User: The target is a CHRD domain-containing protein from Alphaproteobacteria: MVFAALVGATALAGCATVEETAVQATTTTYTAQLTGAQEVGGGDPDGSATAEVSVAKNLDRVCYNVHDIQGIGPITGAHIHRGAMGENGPPVITLEKAPEGGFQGCVGAPEWLQDAMKANFTDYYVNLHTGEYPNGAIRGQLGM

The starting design is an 87-residue minibinder: SKEYILMFIKMLLNDHDFDEYDEDSEDYKKAREQFIWTMKQQWGAEDEDALLEFFEKIVKAKLSGTFDEDKIKDLLEKYLGPNYKYP

The two are predicted to dock like this:
């Protein structure tokens, strides 16, 4: 029966099409606890904050939320840096200030950056800079 | 600051193995992509052709053993322009 063979082929084609269209975003969320003691050479001993950083490979973006910011002066900059605990490194993502306060948003991030962050997430840190602490007031490494 | 860009350049050069100047190598292409993306998308550089020329000079300086932080800092103004806002 020709119809039975066509139904079988249609089912195979439907399965392949469903698999191709069922691609889903892969997102890993890291957290950081920011303190002055983690800044190399010392930061603001009164300061603290919490950050979430989400790496969404299928969407080519990194999203962030720095919140519960306490005990530091006016913030002059916010970044994700690449640097191991106890080391300074360059900023790799600039964080944008949210209209409501804090730093919340997403940045387009190519696959190579997302792969590097996932592979070595503890080698990345979030920090906040102030006028009093221009090299960094509070800092925290990314963790699970 | 110019120091952040210099730290990034040094990190980039350490992340990739350049044993010869070869624009077709995977290490060169990956490092170039990372340099261009960071300079443009994160730090607001606008002139990609200037950045490509700068990247070439950086890699050649590394390979010839003439990499000099002061010379690289001097080249930043040439390739980024007088109105560039440093990270």
């Amino acid at each position: 029966m020709v119809f039975a063979a066509l139904v079988g082929a249609t089912a195979l084609a439907g399965c392949a099409t469903v698999e191709e269209t069922a691609v889903q975003a892969t997102t890993t969320t890291y957290t950081a606890q920011l303190t002055g003691a983690q800044e190399v050479g010392g930061g603001d001993p009164d300061g603290s904050a919490t950050a979430e950083v989400s790496v969404a490979k299928n969407l080519d973006r990194v999203c962030y939320n720095v919140h519960d910011i306490q005990g530091i002066g006016p913030i002059t900059g916010a970044h994700i840096h690449r640097g191991a605990m106890g080391e300074n490194g360059p900023p790799v993502i600039t964080l944008e200030k949210a209209p409501e306060g804090g730093f919340q948003g997403c940045v387009g991030a190519p696959e190579w950056l997302q792969d590097a962050m996932k592979a070595n997430f503890t080698d990345y840190y979030v920090n906040l800079h102030t006028g009093e602490y221009p090299n960094g007031a509070i800092r925290g490494q990314l963790g699970m | 600051s110019k120091e952040y860009i210099l730290m990034f350049i040094k990190m980039l050069l350490n992340d990739h193995d350049f044993d010869e100047y070869d624009e077709d190598s995977e290490d060169y292409k990956k490092a170039r992509e990372q340099f261009i993306w960071t300079m443009k998308q994160q730090w607001g550089a606008e002139d990609e052709d200037a950045l490509l020329e700068f990247f070439e000079k950086i890699v050649k300086a590394k390979l010839s053993g003439t990499f000099d932080e002061d010379k690289i800092k001097d080249l930043l103004e040439k390739y980024l322009g007088p109105n560039y806002k440093y990270p």

Where do they meet?

Advisor: All structures and binding effects here come from computation, and none is an experimental result. Binder helix 1 lies against the target's H81, R82 and G89–P91 loop. Binder helix 2 meets the target's P91, strand residues I93 and T94, and a nonpolar patch of P110, W112 and L113.

User: What does D15R/E33H do in the opening round?

Advisor: Binder D15 forms a salt bridge with target R82, and binder E33 rests on target W112. Predicted affinity decreases sharply, and no reliable bound arrangement emerges. Repulsion between the arginines is plausible, though either mutation could contribute.

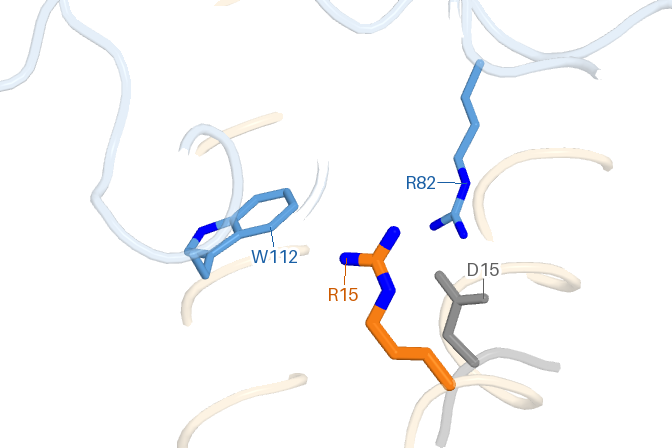
D15R near target R82 and W112, with the old side chain gray, the new one orange and target residues blue. Here and below, any dashes link polar atoms that lie close in one sampled model; a bond that most other predictions lack is treated as absent in the text.

User: What about L76I?

Advisor: L76, in binder helix 4, has no consistent target contact. The mutant is predicted to bind better and becomes the parent sequence. Isoleucine makes no steady contact either, but binder Q42 gains contact with target P91 and V92, trading a hydrogen bond to T94's backbone for one to V92's. The effect is presumably indirect.

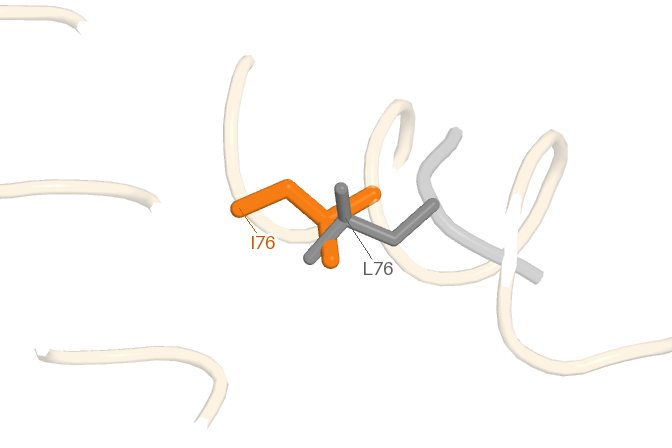
L76I, with no target residue close enough to draw.

User: And Y4I/Q42L?

Advisor: Binder Y4 touches target H81 and P91, while Q42 lies along target P91–I93 and hydrogen-bonds to V92 and T94. The calculation strongly disfavors the pair. I4 loses H81, and L42 keeps the packing without the hydrogen bonds. The missing ring, leucine's shape or both may be responsible.

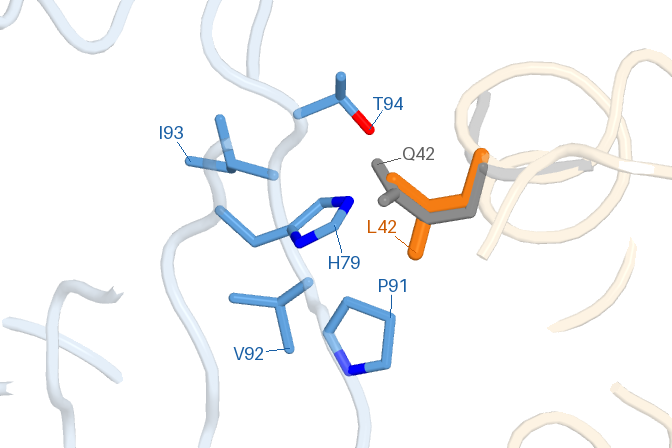
Q42L beside target P91, V92, I93 and T94.

User: How does W37M fare?

Advisor: W37, in binder helix 2, spans target P110, W112 and L113. The mutant is predicted to bind much worse. Methionine reaches only P110, and binder Q42 and W43 lose target P91. A flexible chain probably cannot cover the patch as a broad ring does.

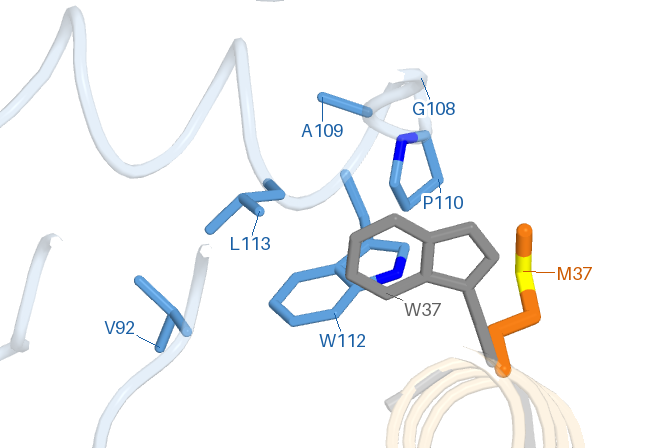
W37M with target P110, W112 and L113.

User: What happens with Y4I/F8Y?

Advisor: Binder Y4 sits on target H81 and P91, and binder F8 on target P90. Predicted affinity decreases. Y8 keeps its proline contact while I4 again loses H81, which points tentatively to position 4.

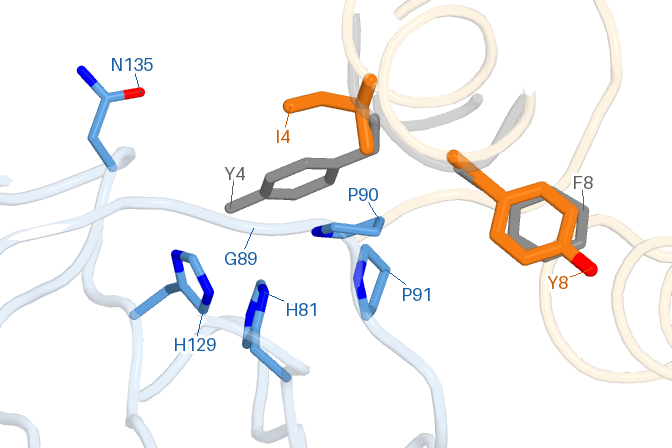
Y4I/F8Y near target H81, P90 and P91.

User: And W37L?

Advisor: This replaces the same tryptophan over target P110, W112 and L113, and is heavily disfavored by the calculation. Leucine retains only P110, although binder Q42 gains a hydrogen bond to the backbone of target T94. Being hydrophobic seems insufficient without tryptophan's reach.

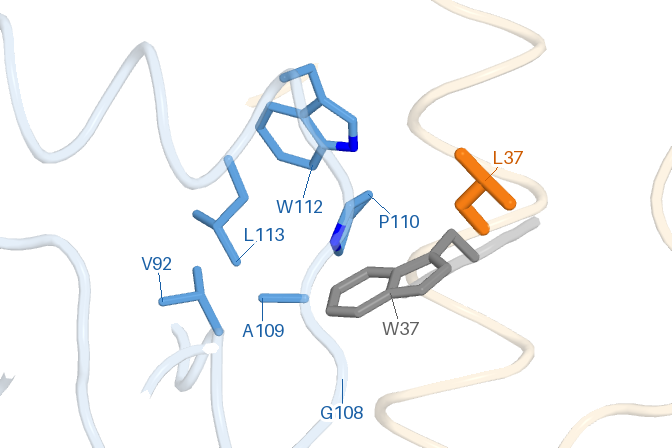
W37L facing target P110, W112 and L113.

User: What does Y4N/M11E do?

Advisor: Binder Y4 contacts target H81 and P91, and binder M11 contacts target R82 and P90. The design is predicted to bind far worse, with no dependable placement on the target. Polar groups may pack poorly against the prolines, even though glutamate could in principle pair with R82.

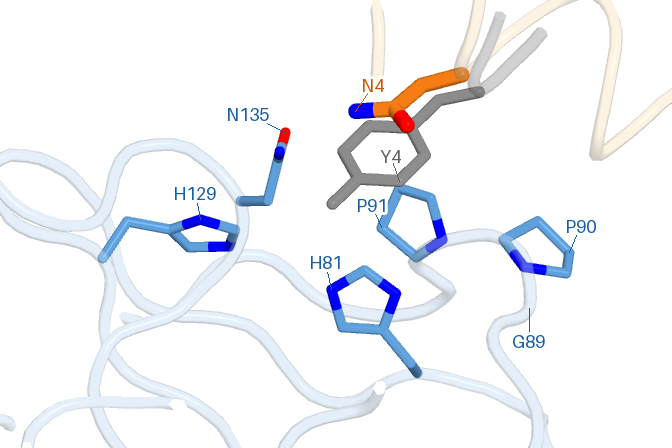
Y4N near target H81, P90 and P91.

User: How about Q42V?

Advisor: Binder Q42 lies against target P91–I93, hydrogen-bonding to V92 and T94. Predicted affinity increases, so Q42V joins L76I in the parent sequence. Valine keeps the packing, and its backbone hydrogen-bonds to T94. Binder Q41 gains target I93 and a hydrogen bond to T94's backbone, while binder Y4 gains target H129. A compact side chain may let the helix settle against the strand in a way the longer leucine does not.

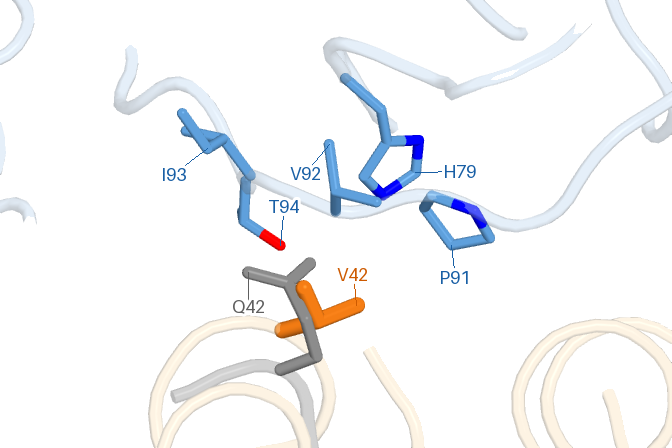
Q42V beside target P91, V92, I93 and T94.

User: What comes of Y4K/M7F?

Advisor: Binder Y4 now touches target H81, P91 and H129 and hydrogen-bonds to N135's backbone; binder M7 covers target G89 and P90. The calculation strongly disfavors this pair. Lysine only grazes the target, and F7 loses G89. Both changes plausibly loosen helix 1's fit.

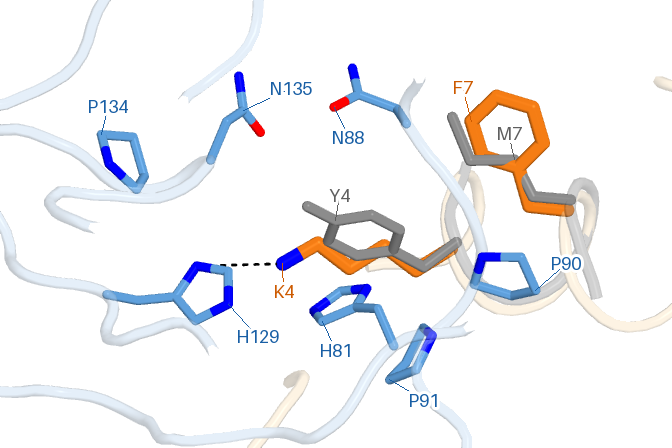
Y4K/M7F with target H81, P90, P91 and H129.

User: And F8M/T38I?

Advisor: Binder F8 rests on target P90, while T38 in helix 2 just brushes target P91, V92 and W112. Predicted affinity is about unchanged, so the parent sequence stays. M8 keeps P90 and I38 settles against V92 and W112, but the added contact brings no evident net gain.

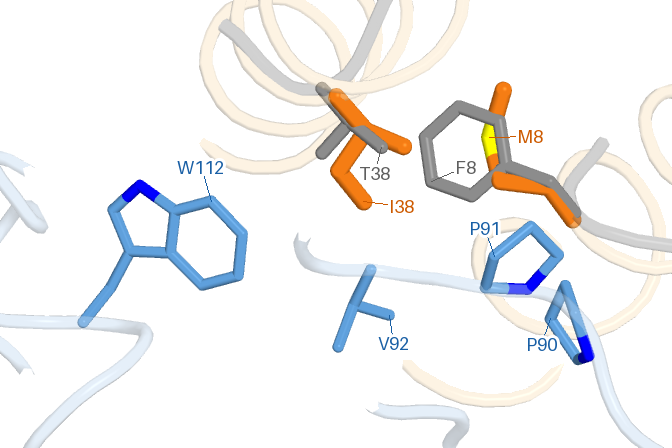
F8M/T38I near target P90, P91, V92 and W112.

User: What does the round with Y4W/L63V show?

Advisor: Binder Y4 meets target H81, P91, H129 and N135; L63, in binder helix 3, has no lasting target contact. The pair is favored by the calculation, and both mutations enter the parent sequence. W4 gives up H129 and the N135 hydrogen bond but spreads across target H81, N88, G89, P91 and N135, and binder M7 gains N88. V63 stays off the interface, so the larger ring is the likelier cause, though it is not tested alone.

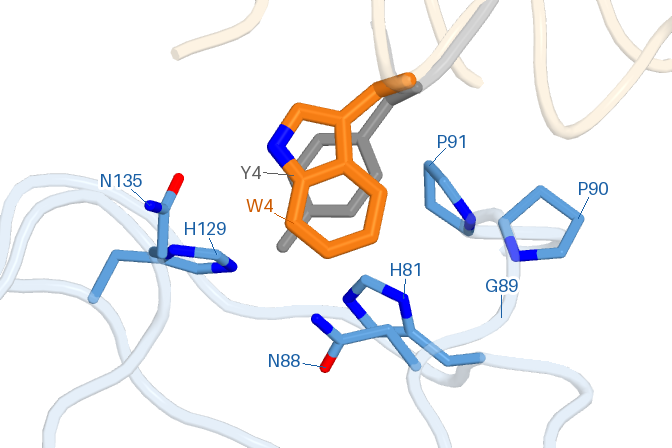
Y4W among target H81, N88, G89, P91 and N135.

User: What about E33T/Q41N?

Advisor: Binder E33 now only skims target P110 and W112. Binder Q41 contacts target I93, T94 and V107 and hydrogen-bonds to T94's backbone. The mutant is predicted to bind worse. Both new residues make only glancing contact, and asparagine is probably too short to keep that bond.

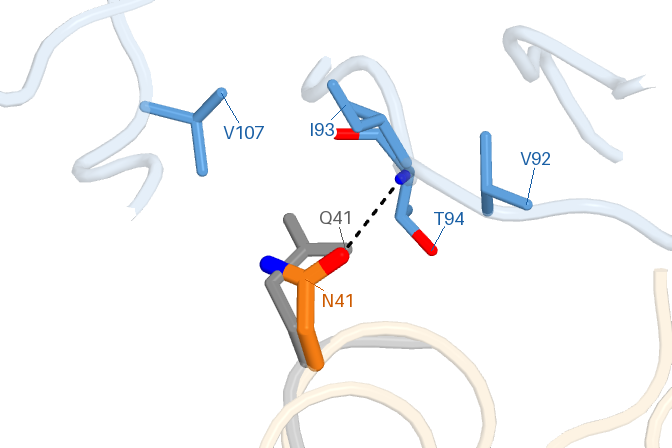
Q41N beside target I93, T94 and V107.

User: And F8Y alone?

Advisor: Binder F8 lies on target P90. The calculation shows no real preference, and the parent sequence is kept. Tyrosine makes the same contact, so its hydroxyl seems to add little.

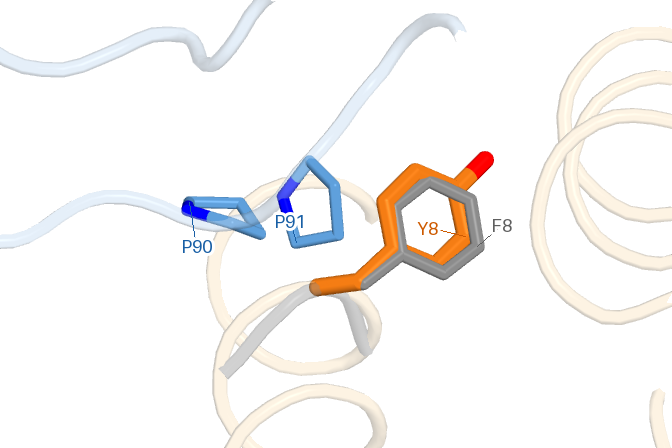
F8Y with target P90 and P91.

User: How does F8Q/Y86M do?

Advisor: Binder F8 covers target P90, and the binder's loop residue Y86 grazes target H79. Predicted affinity decreases. Q8 keeps P90 and hydrogen-bonds to the backbone of target P91, M86 brushes target H129, and the backbone of binder P87 bonds to H79. However, binder W4 loses P91, and Q41 loses target I93 and its T94 bond. Those losses may outweigh the new bonds.

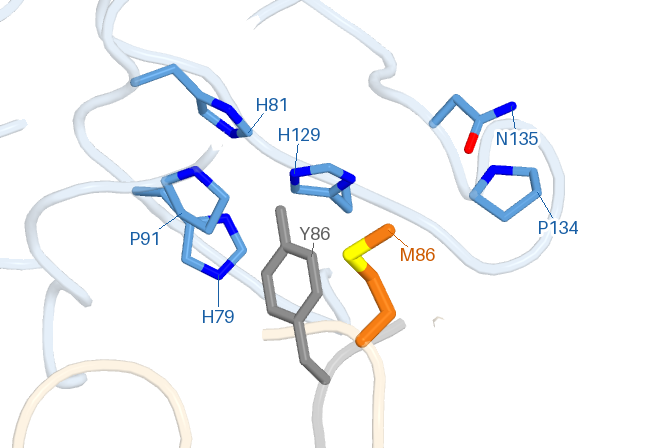
Y86M near target H79, H129 and P134.

User: What happens with M7P?

Advisor: Binder M7 runs along target N88, G89 and P90. The mutant is predicted to bind much worse. Proline holds no steady contact and binder W4 loses target H81, although binder W37 gains a hydrogen bond to the backbone of target G108. Proline lacks methionine's reach and probably distorts helix 1.

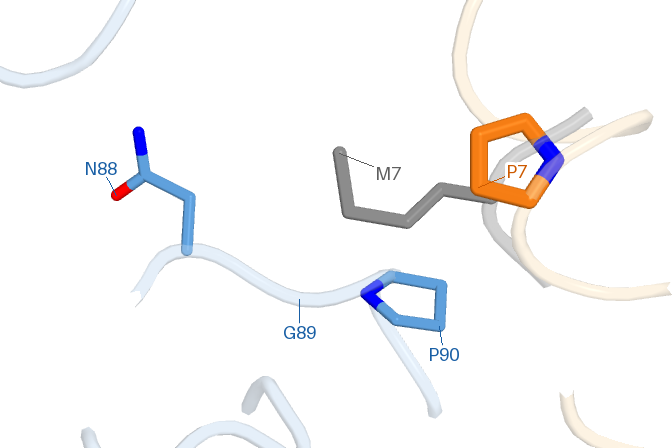
M7P beside target N88, G89 and P90.

User: And W43H?

Advisor: W43, in binder helix 2, leans on target P91. Predicted affinity decreases steeply. Histidine hardly reaches P91, binder W4 shifts from target N88 and G89 toward H79 and H129, and binder Q41 loses target I93. The bulky ring may help position both helices.

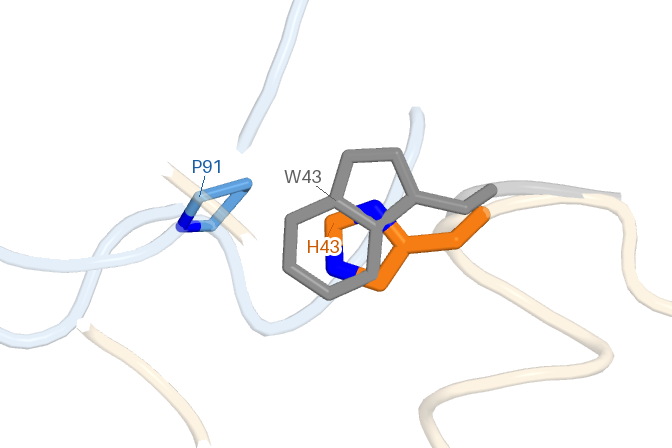
W43H with target P91.

User: What does P87Q do?

Advisor: P87, at the binder's C-terminus, lightly touches target H79 and P134. The mutant is predicted to bind about as well and is not carried forward. Glutamine finds no stable contact, suggesting this position contributes little.

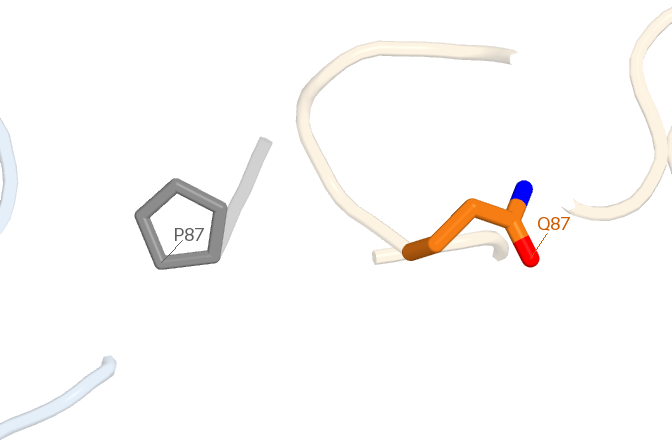
P87Q, with the old binder laid onto the new pose and no target residue close enough to draw.

User: How about D15S/Q34F?

Advisor: Binder D15 pairs with target R82, and binder Q34 rests on target W112. Predicted affinity stays about level, leaving the parent sequence in place. F34 covers target V92, P110, W112 and L113, binder S15 and H16 engage W112, and binder E33 gains P110. Meanwhile the salt bridge disappears, binder W37 loses W112 and L113, and binder M7 loses target N88. Gains and losses may cancel.

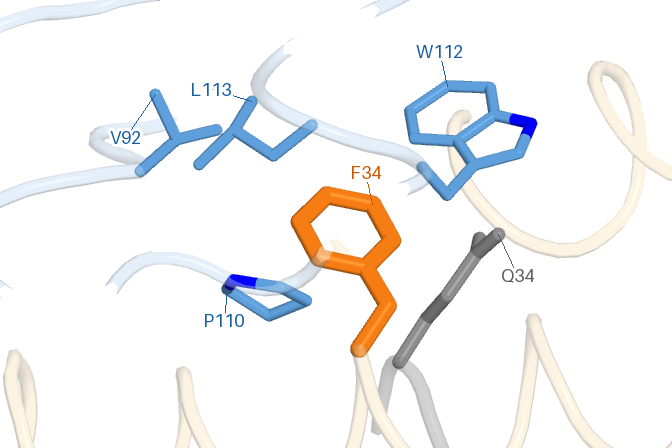
Q34F against target V92, P110, W112 and L113.

User: Which design is best overall?

Advisor: The one carrying Y4W/Q42V/L63V/L76I, which is predicted to bind far better than the start: SKEWILMFIKMLLNDHDFDEYDEDSEDYKKAREQFIWTMKQVWGAEDEDALLEFFEKIVKAKVSGTFDEDKIKDLIEKYLGPNYKYP

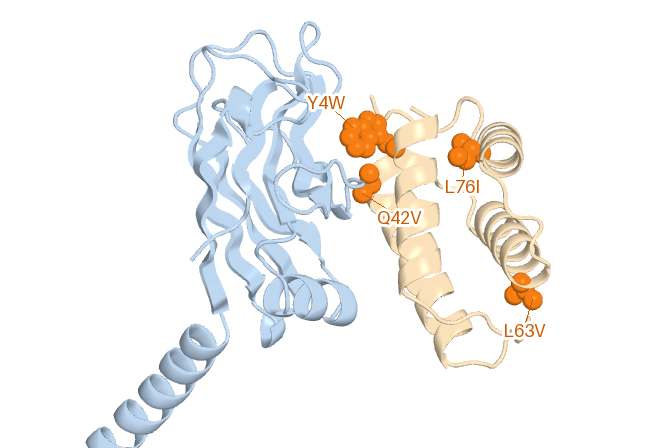
The final complex, with the target pale blue, the binder pale orange and side chains that differ from the start as orange spheres.

User: What does this target want from a binder?

Advisor: The predictions favor broad rings over its prolines and neighboring residues: binder W4 across target H81 and the N88–P91 loop, W43 on target P91, and W37 over target P110, W112 and L113. Binder M7 and M11 add nonpolar cover around target P90. Along the target's V92–T94 strand, they favor a compact valine at binder position 42 and a glutamine at 41 long enough to hydrogen-bond to the backbone.

Binder position 8 tolerates phenylalanine or tyrosine, and methionine alongside T38I. Binder D15 complements target R82, although that salt bridge appears dispensable alongside Q34F.

The predictions disfavor smaller side chains at binder positions 37 and 43, and proline at 7. Judging only from paired mutations, they also argue against nonaromatic residues at 4, glutamate at 11, arginine at 15, asparagine at 41 and leucine at 42.